Client: This site mixes exposed aromatic rings with acidic and basic side chains, so a binder has to cover greasy surface while accommodating the charges around it. The target is a Nudix hydrolase domain-containing protein from the Bacteroidota/Chlorobiota group.

Target sequence: MQNMDLHSCKLIADVTVSKSDKVLLVKYTDNNKYDLQKGWFLPNDLLEFGEHPEDAVIRILKNQLGIENVKLTLGDVESFTSNDKSWHIVFHYKTNLSEDTDVVPEKEISETGWFELDSLPDAKEVAHHGWALFTIKTLLK

Starting minibinder, 71 residues: RRRKTIRQRKIEQAEELLPRLFDALESGEDPRSLGSEDEIEEVIIVGYFLAERSGIDEDLVDELYDVVFEQ

Here is the predicted structure of the unmutated complex.
Amino acid sequence: MQNMDLHSCKLIADVTVSKSDKVLLVKYTDNNKYDLQKGWFLPNDLLEFGEHPEDAVIRILKNQLGIENVKLTLGDVESFTSNDKSWHIVFHYKTNLSEDTDVVPEKEISETGWFELDSLPDAKEVAHHGWALFTIKTLLK
Amino acid sequence: RRRKTIRQRKIEQAEELLPRLFDALESGEDPRSLGSEDEIEEVIIVGYFLAERSGIDEDLVDELYDVVFEQ
């Protein structure tokens, strides 16, 4: 098995879901995927091998939240490295739900919350020291 | 030519303010004179990100948070 540390990349998609001027955040039952980070997240996952990031978001919405048949907009793509030389590319999508669309949290979701933009959780309650707050404010302004 | 990412924009915005906030802590001045609580919270988020990944002292970021937001 080759050492892939210098060339490995974590490919992640997340999605800012809005409805009635509120934004959906989630808590996960198992946080091992993201360095044991806890608190509120945007719904997210790693891309599967060969998966298009938009297809990843479709899968995230269906499998985590029971959401189907929505229009997705790619809002931004982030690229950064960490001290462990792990390279990350994150595809930030957004979607606005109709009032008729129900959210049905599945087993990997321990909690959901709908927040107004002027009443988002404190940064310490949001995973990665609040970084998702920047994503939300950028995509929904 | 590459557009700046969300992270890059926030890091650049904080790079100007964070050293000044640390200087205020060292001198005993009130860091809230340098920005609103919302601006300082955003800068603290960057401070924790940088402490996790570089040479920024996380204890100093914690002290800044405590002075501005705690009892």

How do they fit together?

Consultant: Every structure and outcome here is computed, with no laboratory measurement behind it. The binder's first helix lies against target E78 and F134, its second covers target A123, W131 and F134, and its third reaches target K124.

Client: Would the first trial, R3P, F49H and D62E, be a step backward?

Consultant: No, a predicted step forward, and all three are kept. In helix 3, binder E62 gains a salt bridge to target K124, plausibly through its longer reach. H49 in helix 2 rests on target W131 as phenylalanine did, and loop position 3 still makes no lasting contact. Binder R7 also gains polar bonds, while T5 and I6 lose some packing. No single substitution can take the credit.

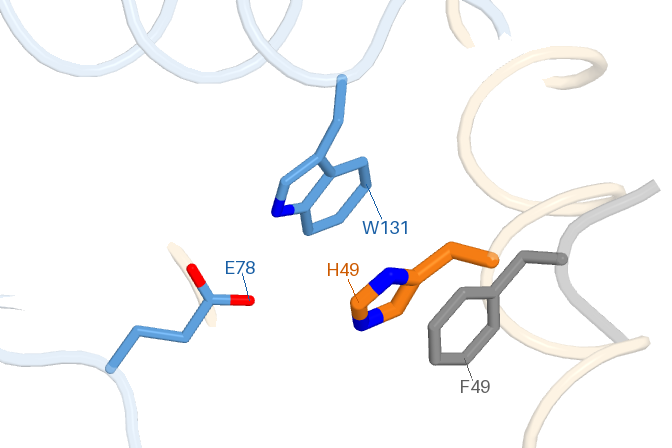
F49H beside target E78 and W131, with the old side chain gray, the new one orange and target residues blue. In every panel, a dashed line is a polar contact in that particular model; the description keeps to bonds found in a majority of the models.

Client: For R53V, which way does binding move?

Consultant: Downward, in the prediction. This helix 2 arginine lies against target F80. Valine touches F80, T81 and S82, but elsewhere the binder loses its salt bridges to target K124 and the contact between its I11 and target F134. Gaining neighbours locally need not help the whole interface, and R53 stays.

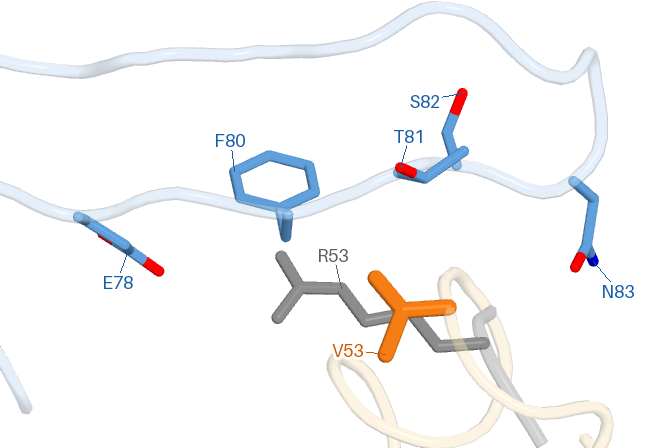
R53V with target F80, T81 and S82.

Client: How do E41W and A51G affect the thermodynamic favourability of binding?

Consultant: It is predicted to go down, so neither is kept. Both sit in helix 2. E41 hydrogen-bonds to the backbone of target A123, despite the like charge of nearby D122, while A51 only grazes target N83. The variant has no reliable modelled placement. Losing that bond, or loosening the helix with glycine, could be responsible.

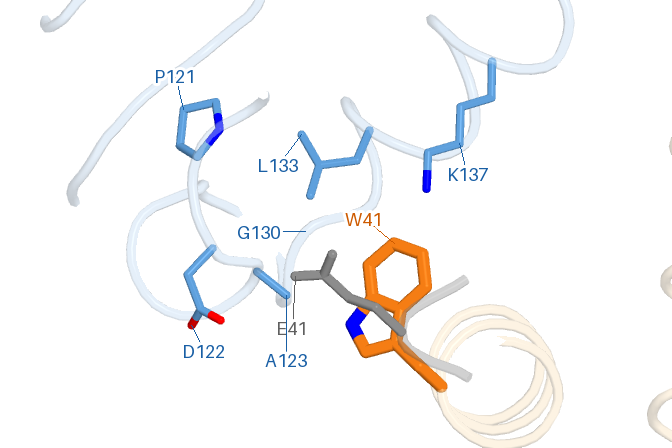
E41W with target D122, A123 and L133.

Client: Relative to the best design so far, would K10V, V46Q and A51G raise or lower binding?

Consultant: Lower it sharply, the prediction says, and they are dropped. Binder K10 in helix 1 and V46 in helix 2 both contact target F134, with K10 also reaching T138. The new arrangement is uncertain. Shortening one chain and making the other polar may leave that ring poorly covered, though G51 could contribute too.

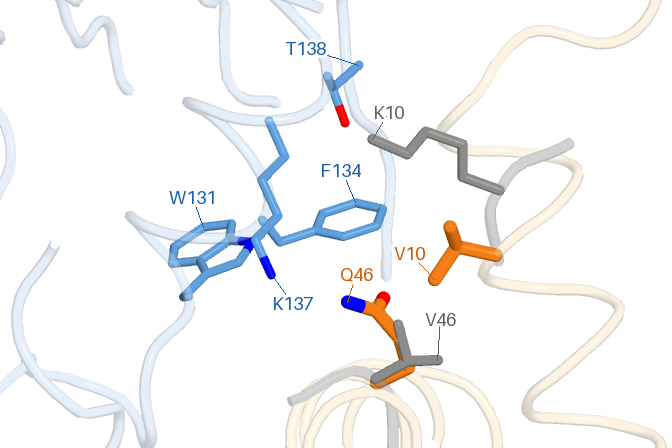
K10V and V46Q with target W131, F134 and T138.

Client: Is R7Y likely to strengthen binding?

Consultant: No, it is expected to weaken it. From helix 1, R7 forms salt bridges with target D76 and E78 and hydrogen bonds with H92 and T135. The variant cannot be placed with confidence, but a rigid ring may fit poorly where a flexible chain lay. R7 stays.

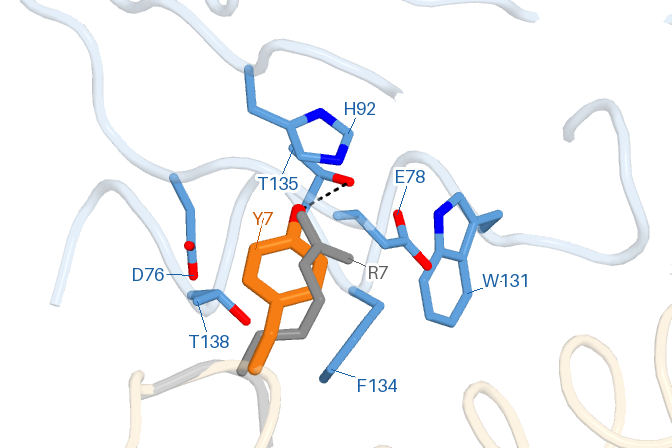
R7Y with target D76, E78, H92 and T135.

Client: Evaluate the effect of R7K, A51W and E62H on affinity.

Consultant: Predicted affinity falls steeply, and the set is discarded. Lysine keeps the charge of R7 but has less hydrogen-bonding capacity, histidine is a poor salt-bridge partner for target K124, and tryptophan adds bulk near target N83. With no dependable structure for the variant, any of these could matter.

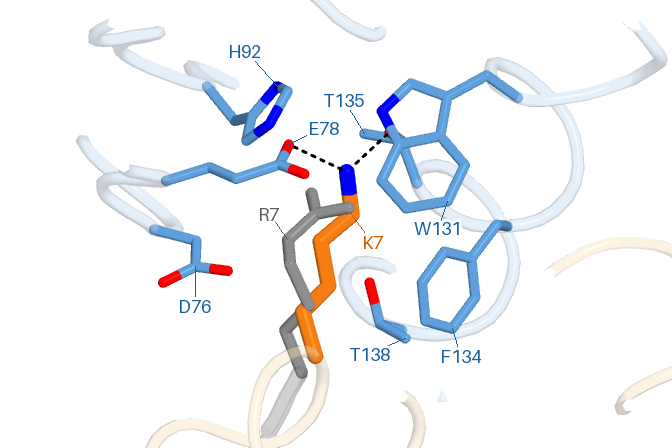
R7K with target D76, E78, H92 and T135.

Client: Would Y65R set this binder back?

Consultant: Yes, modelled binding worsens, so Y65 remains. This helix 3 tyrosine leans on target K124. Arginine keeps the contact but brings positive charges together, which probably explains the loss. Binder D66 also loses its salt bridge to that lysine, and binder E41 lets go of target A123.

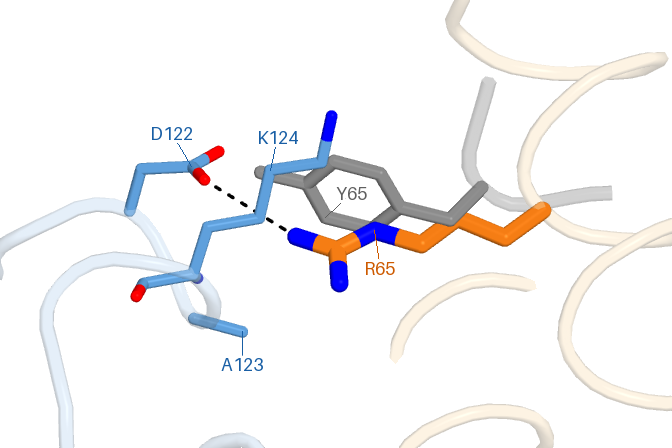
Y65R with target D122, A123 and K124.

Client: In which direction does K10R take binding?

Consultant: Upward by a large predicted margin, giving a new best design so far. The lysine simply rested against target F134 and T138. Arginine contacts target F134 and K137 and hydrogen-bonds to T138 and the F134 backbone. Its guanidinium group appears to add polar anchoring while the ring stays covered.

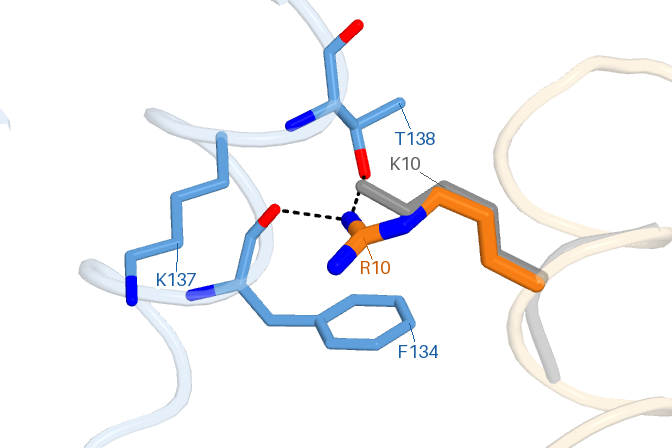
K10R with target F134, K137 and T138.

Client: What happens to the favourability of binding with R7M and Q8E?

Consultant: It goes up in the prediction, and both are carried forward. M7 gives up arginine's salt bridges but lies against target D76, E78, H92, T135 and T138, with its backbone hydrogen-bonded to D76. Binder T5 also bonds to D76, while binder E62 loses its bridge to target K124. Position 8 has no stable contact either way. Flexible packing seems able to replace charge pairing here, although the two substitutions are not separated.

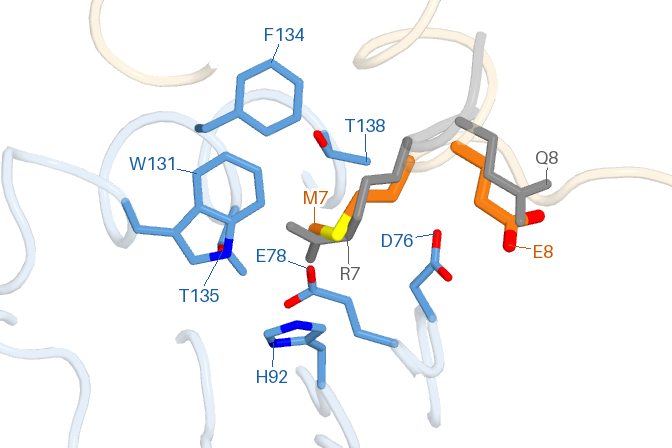
R7M and Q8E with target D76, E78, H92 and T135.

Client: Would S54E with E58F be expected to raise or lower binding?

Consultant: Raise it, by the prediction, and both are kept. Loop position 54 trades a backbone hydrogen bond to target N83 for a glancing contact. In helix 3, F58 settles against target H129, which glutamate hardly reached. Target K124 gains a hydrogen bond from binder Y48 and regains its bridge to E62. The ring contact is a plausible contributor, but nothing isolates it.

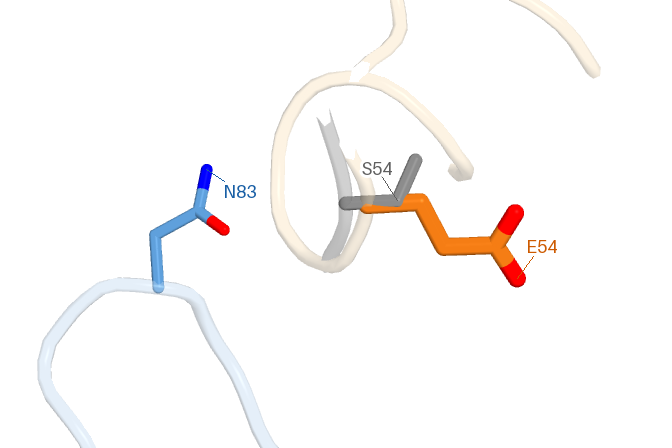
S54E beside target N83.

Client: Are K4M, I6P and Q13E likely to strengthen binding?

Consultant: No, they are predicted to be about neutral and are not adopted. Binder positions 4 and 13 have no lasting target contact before or after. At the start of helix 1, I6 lies on target T138, whereas proline only brushes T138 and D76.

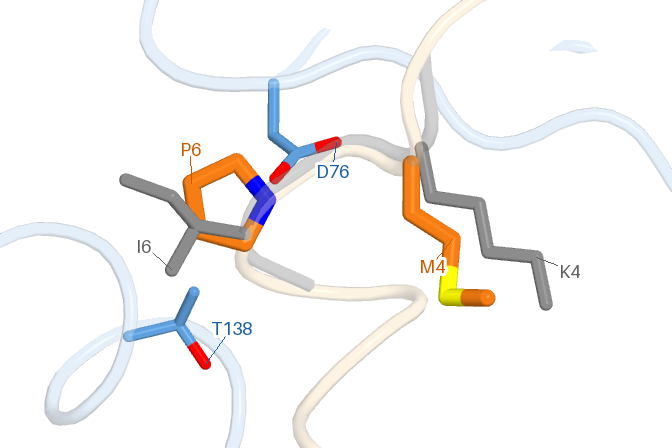
I6P and K4M with target D76 and T138.

Client: Assess the effect of I6P alone on affinity.

Consultant: There is no discernible effect on computed affinity, and I6 stays. The contact with target T138 thins again, suggesting it contributes little. Proline is also generally easier to accommodate at the start of a helix than in its middle.

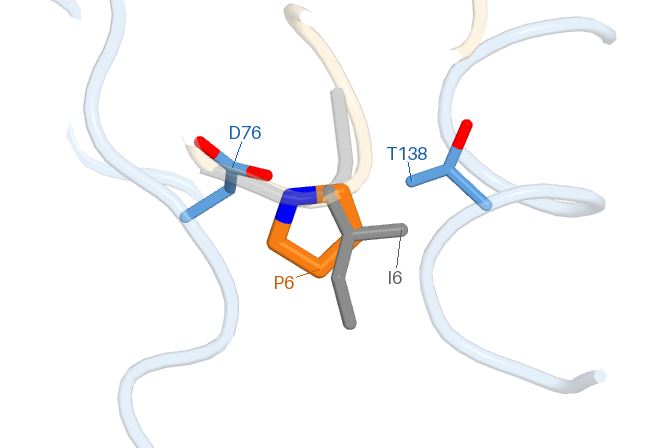
I6P with target D76 and T138.

Client: Would R10V be a step backward?

Consultant: Yes, predicted binding worsens greatly, so R10 is retained. Valine touches target W131 and F134 but cannot make arginine's hydrogen bonds to T138 and the F134 backbone. Binder T5 and M7 also lose their bonds to target D76, although I6 picks one up. Greasy contact alone appears insufficient at position 10.

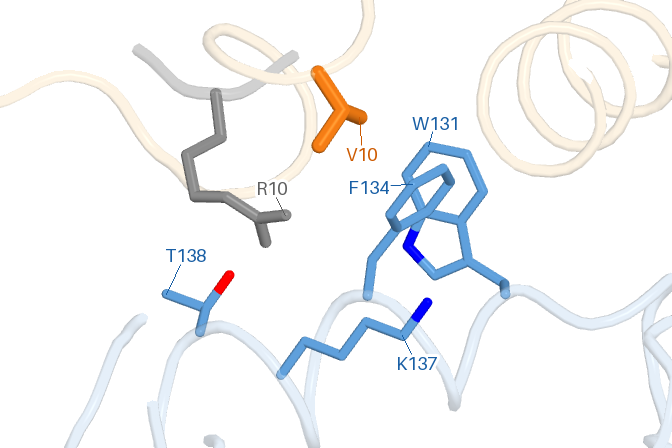
R10V with target W131, F134 and T138.

Client: For I6L with R53A, indicate the direction of any change.

Consultant: Steeply downward in modelled binding, and neither is kept. L6 touches target T138 as isoleucine did. A53 loses target F80 and scarcely reaches T81. Binder A51 and E52 lose their backbone bonds to target N83, and M7 its packing against target D76. Given R53V, shortening position 53 is the likelier cause, but leucine is not ruled out.

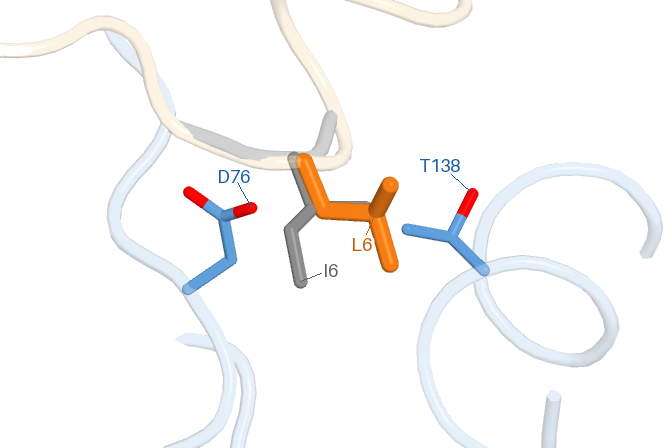
I6L with target D76 and T138.

Client: How is the favourability of binding affected by I6P and P19V?

Consultant: It is essentially unaffected in the prediction, so the best design so far stands. P6 again skims target D76 and T138 in place of isoleucine's firmer contact with T138. Position 19, further along helix 1, makes no persistent contact as either residue.

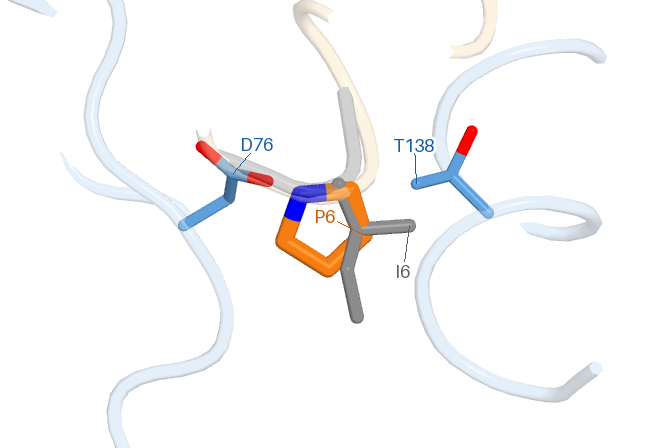
I6P beside target D76 and T138.

Client: Would K4M with I6P raise or lower binding?

Consultant: Neither; expected binding is about the same, and they are left out. Loop position 4 remains unengaged, and P6 loosens the contact with target T138. Binder M7 gains a contact with target W131, without evident benefit.

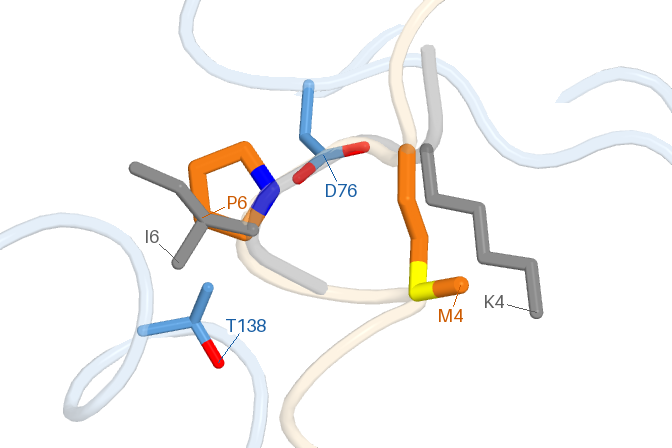
I6P and K4M near target D76 and T138.

Client: Is M7W with R53D likely to strengthen binding?

Consultant: No, it is predicted to weaken it greatly, and both are rejected. M7 fits among target D76, E78, H92 and the helix bearing F134, while R53 covers target F80. No trustworthy placement emerges for the variant. Tryptophan may be too bulky, and aspartate too short and polar to cover a ring, but their effects cannot be separated.

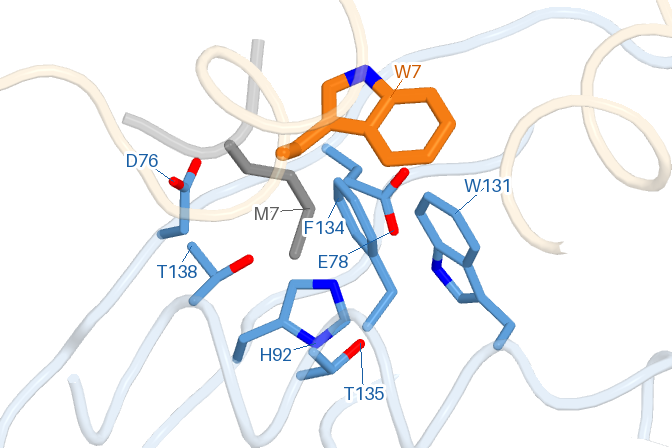
M7W laid onto the earlier design's pose, with target D76, E78, H92 and F134.

Client: Which design comes out best overall?

Consultant: The one carrying R3P, R7M, Q8E, K10R, F49H, S54E, E58F and D62E. It is predicted to bind far better than the start, with a confidently modelled interface.

Final sequence: RRPKTIMERRIEQAEELLPRLFDALESGEDPRSLGSEDEIEEVIIVGYHLAEREGIDFDLVEELYDVVFEQ

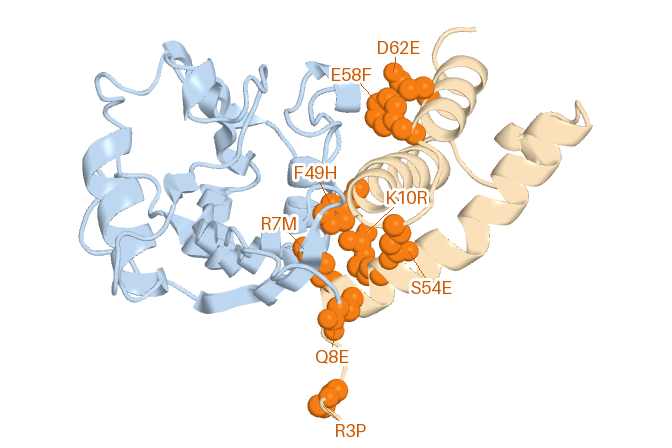
The whole final complex, with the target pale blue, the binder pale orange and side chains that differ from the start as orange spheres.

Client: What does this target want from a binder?

Consultant: The predictions most clearly favour arginine at binder position 10, covering target F134 while hydrogen-bonding to its backbone and to T138. At position 7 they favour methionine or, before it, arginine, both flexible chains that fit beside target D76, E78 and H92. They also favour the long R53 against target F80.

Binder I11, I45, V46 and H49 cover the target's W131 and F134 patch, and Y48 and F58 meet target H129, though their individual contributions are not isolated. Around target K124, the favoured design places acidic E62 and the tyrosines Y48 and Y65.

The predictions argue against valine at binder positions 10 or 53, tyrosine at 7 and positive charge at 65. Combined substitutions also cast doubt on other short residues at 53, tryptophan or lysine at 7, and disturbing E41, V46 or A51. Positions 4, 13 and 19, and proline at 6, make little predicted difference in the variants tried.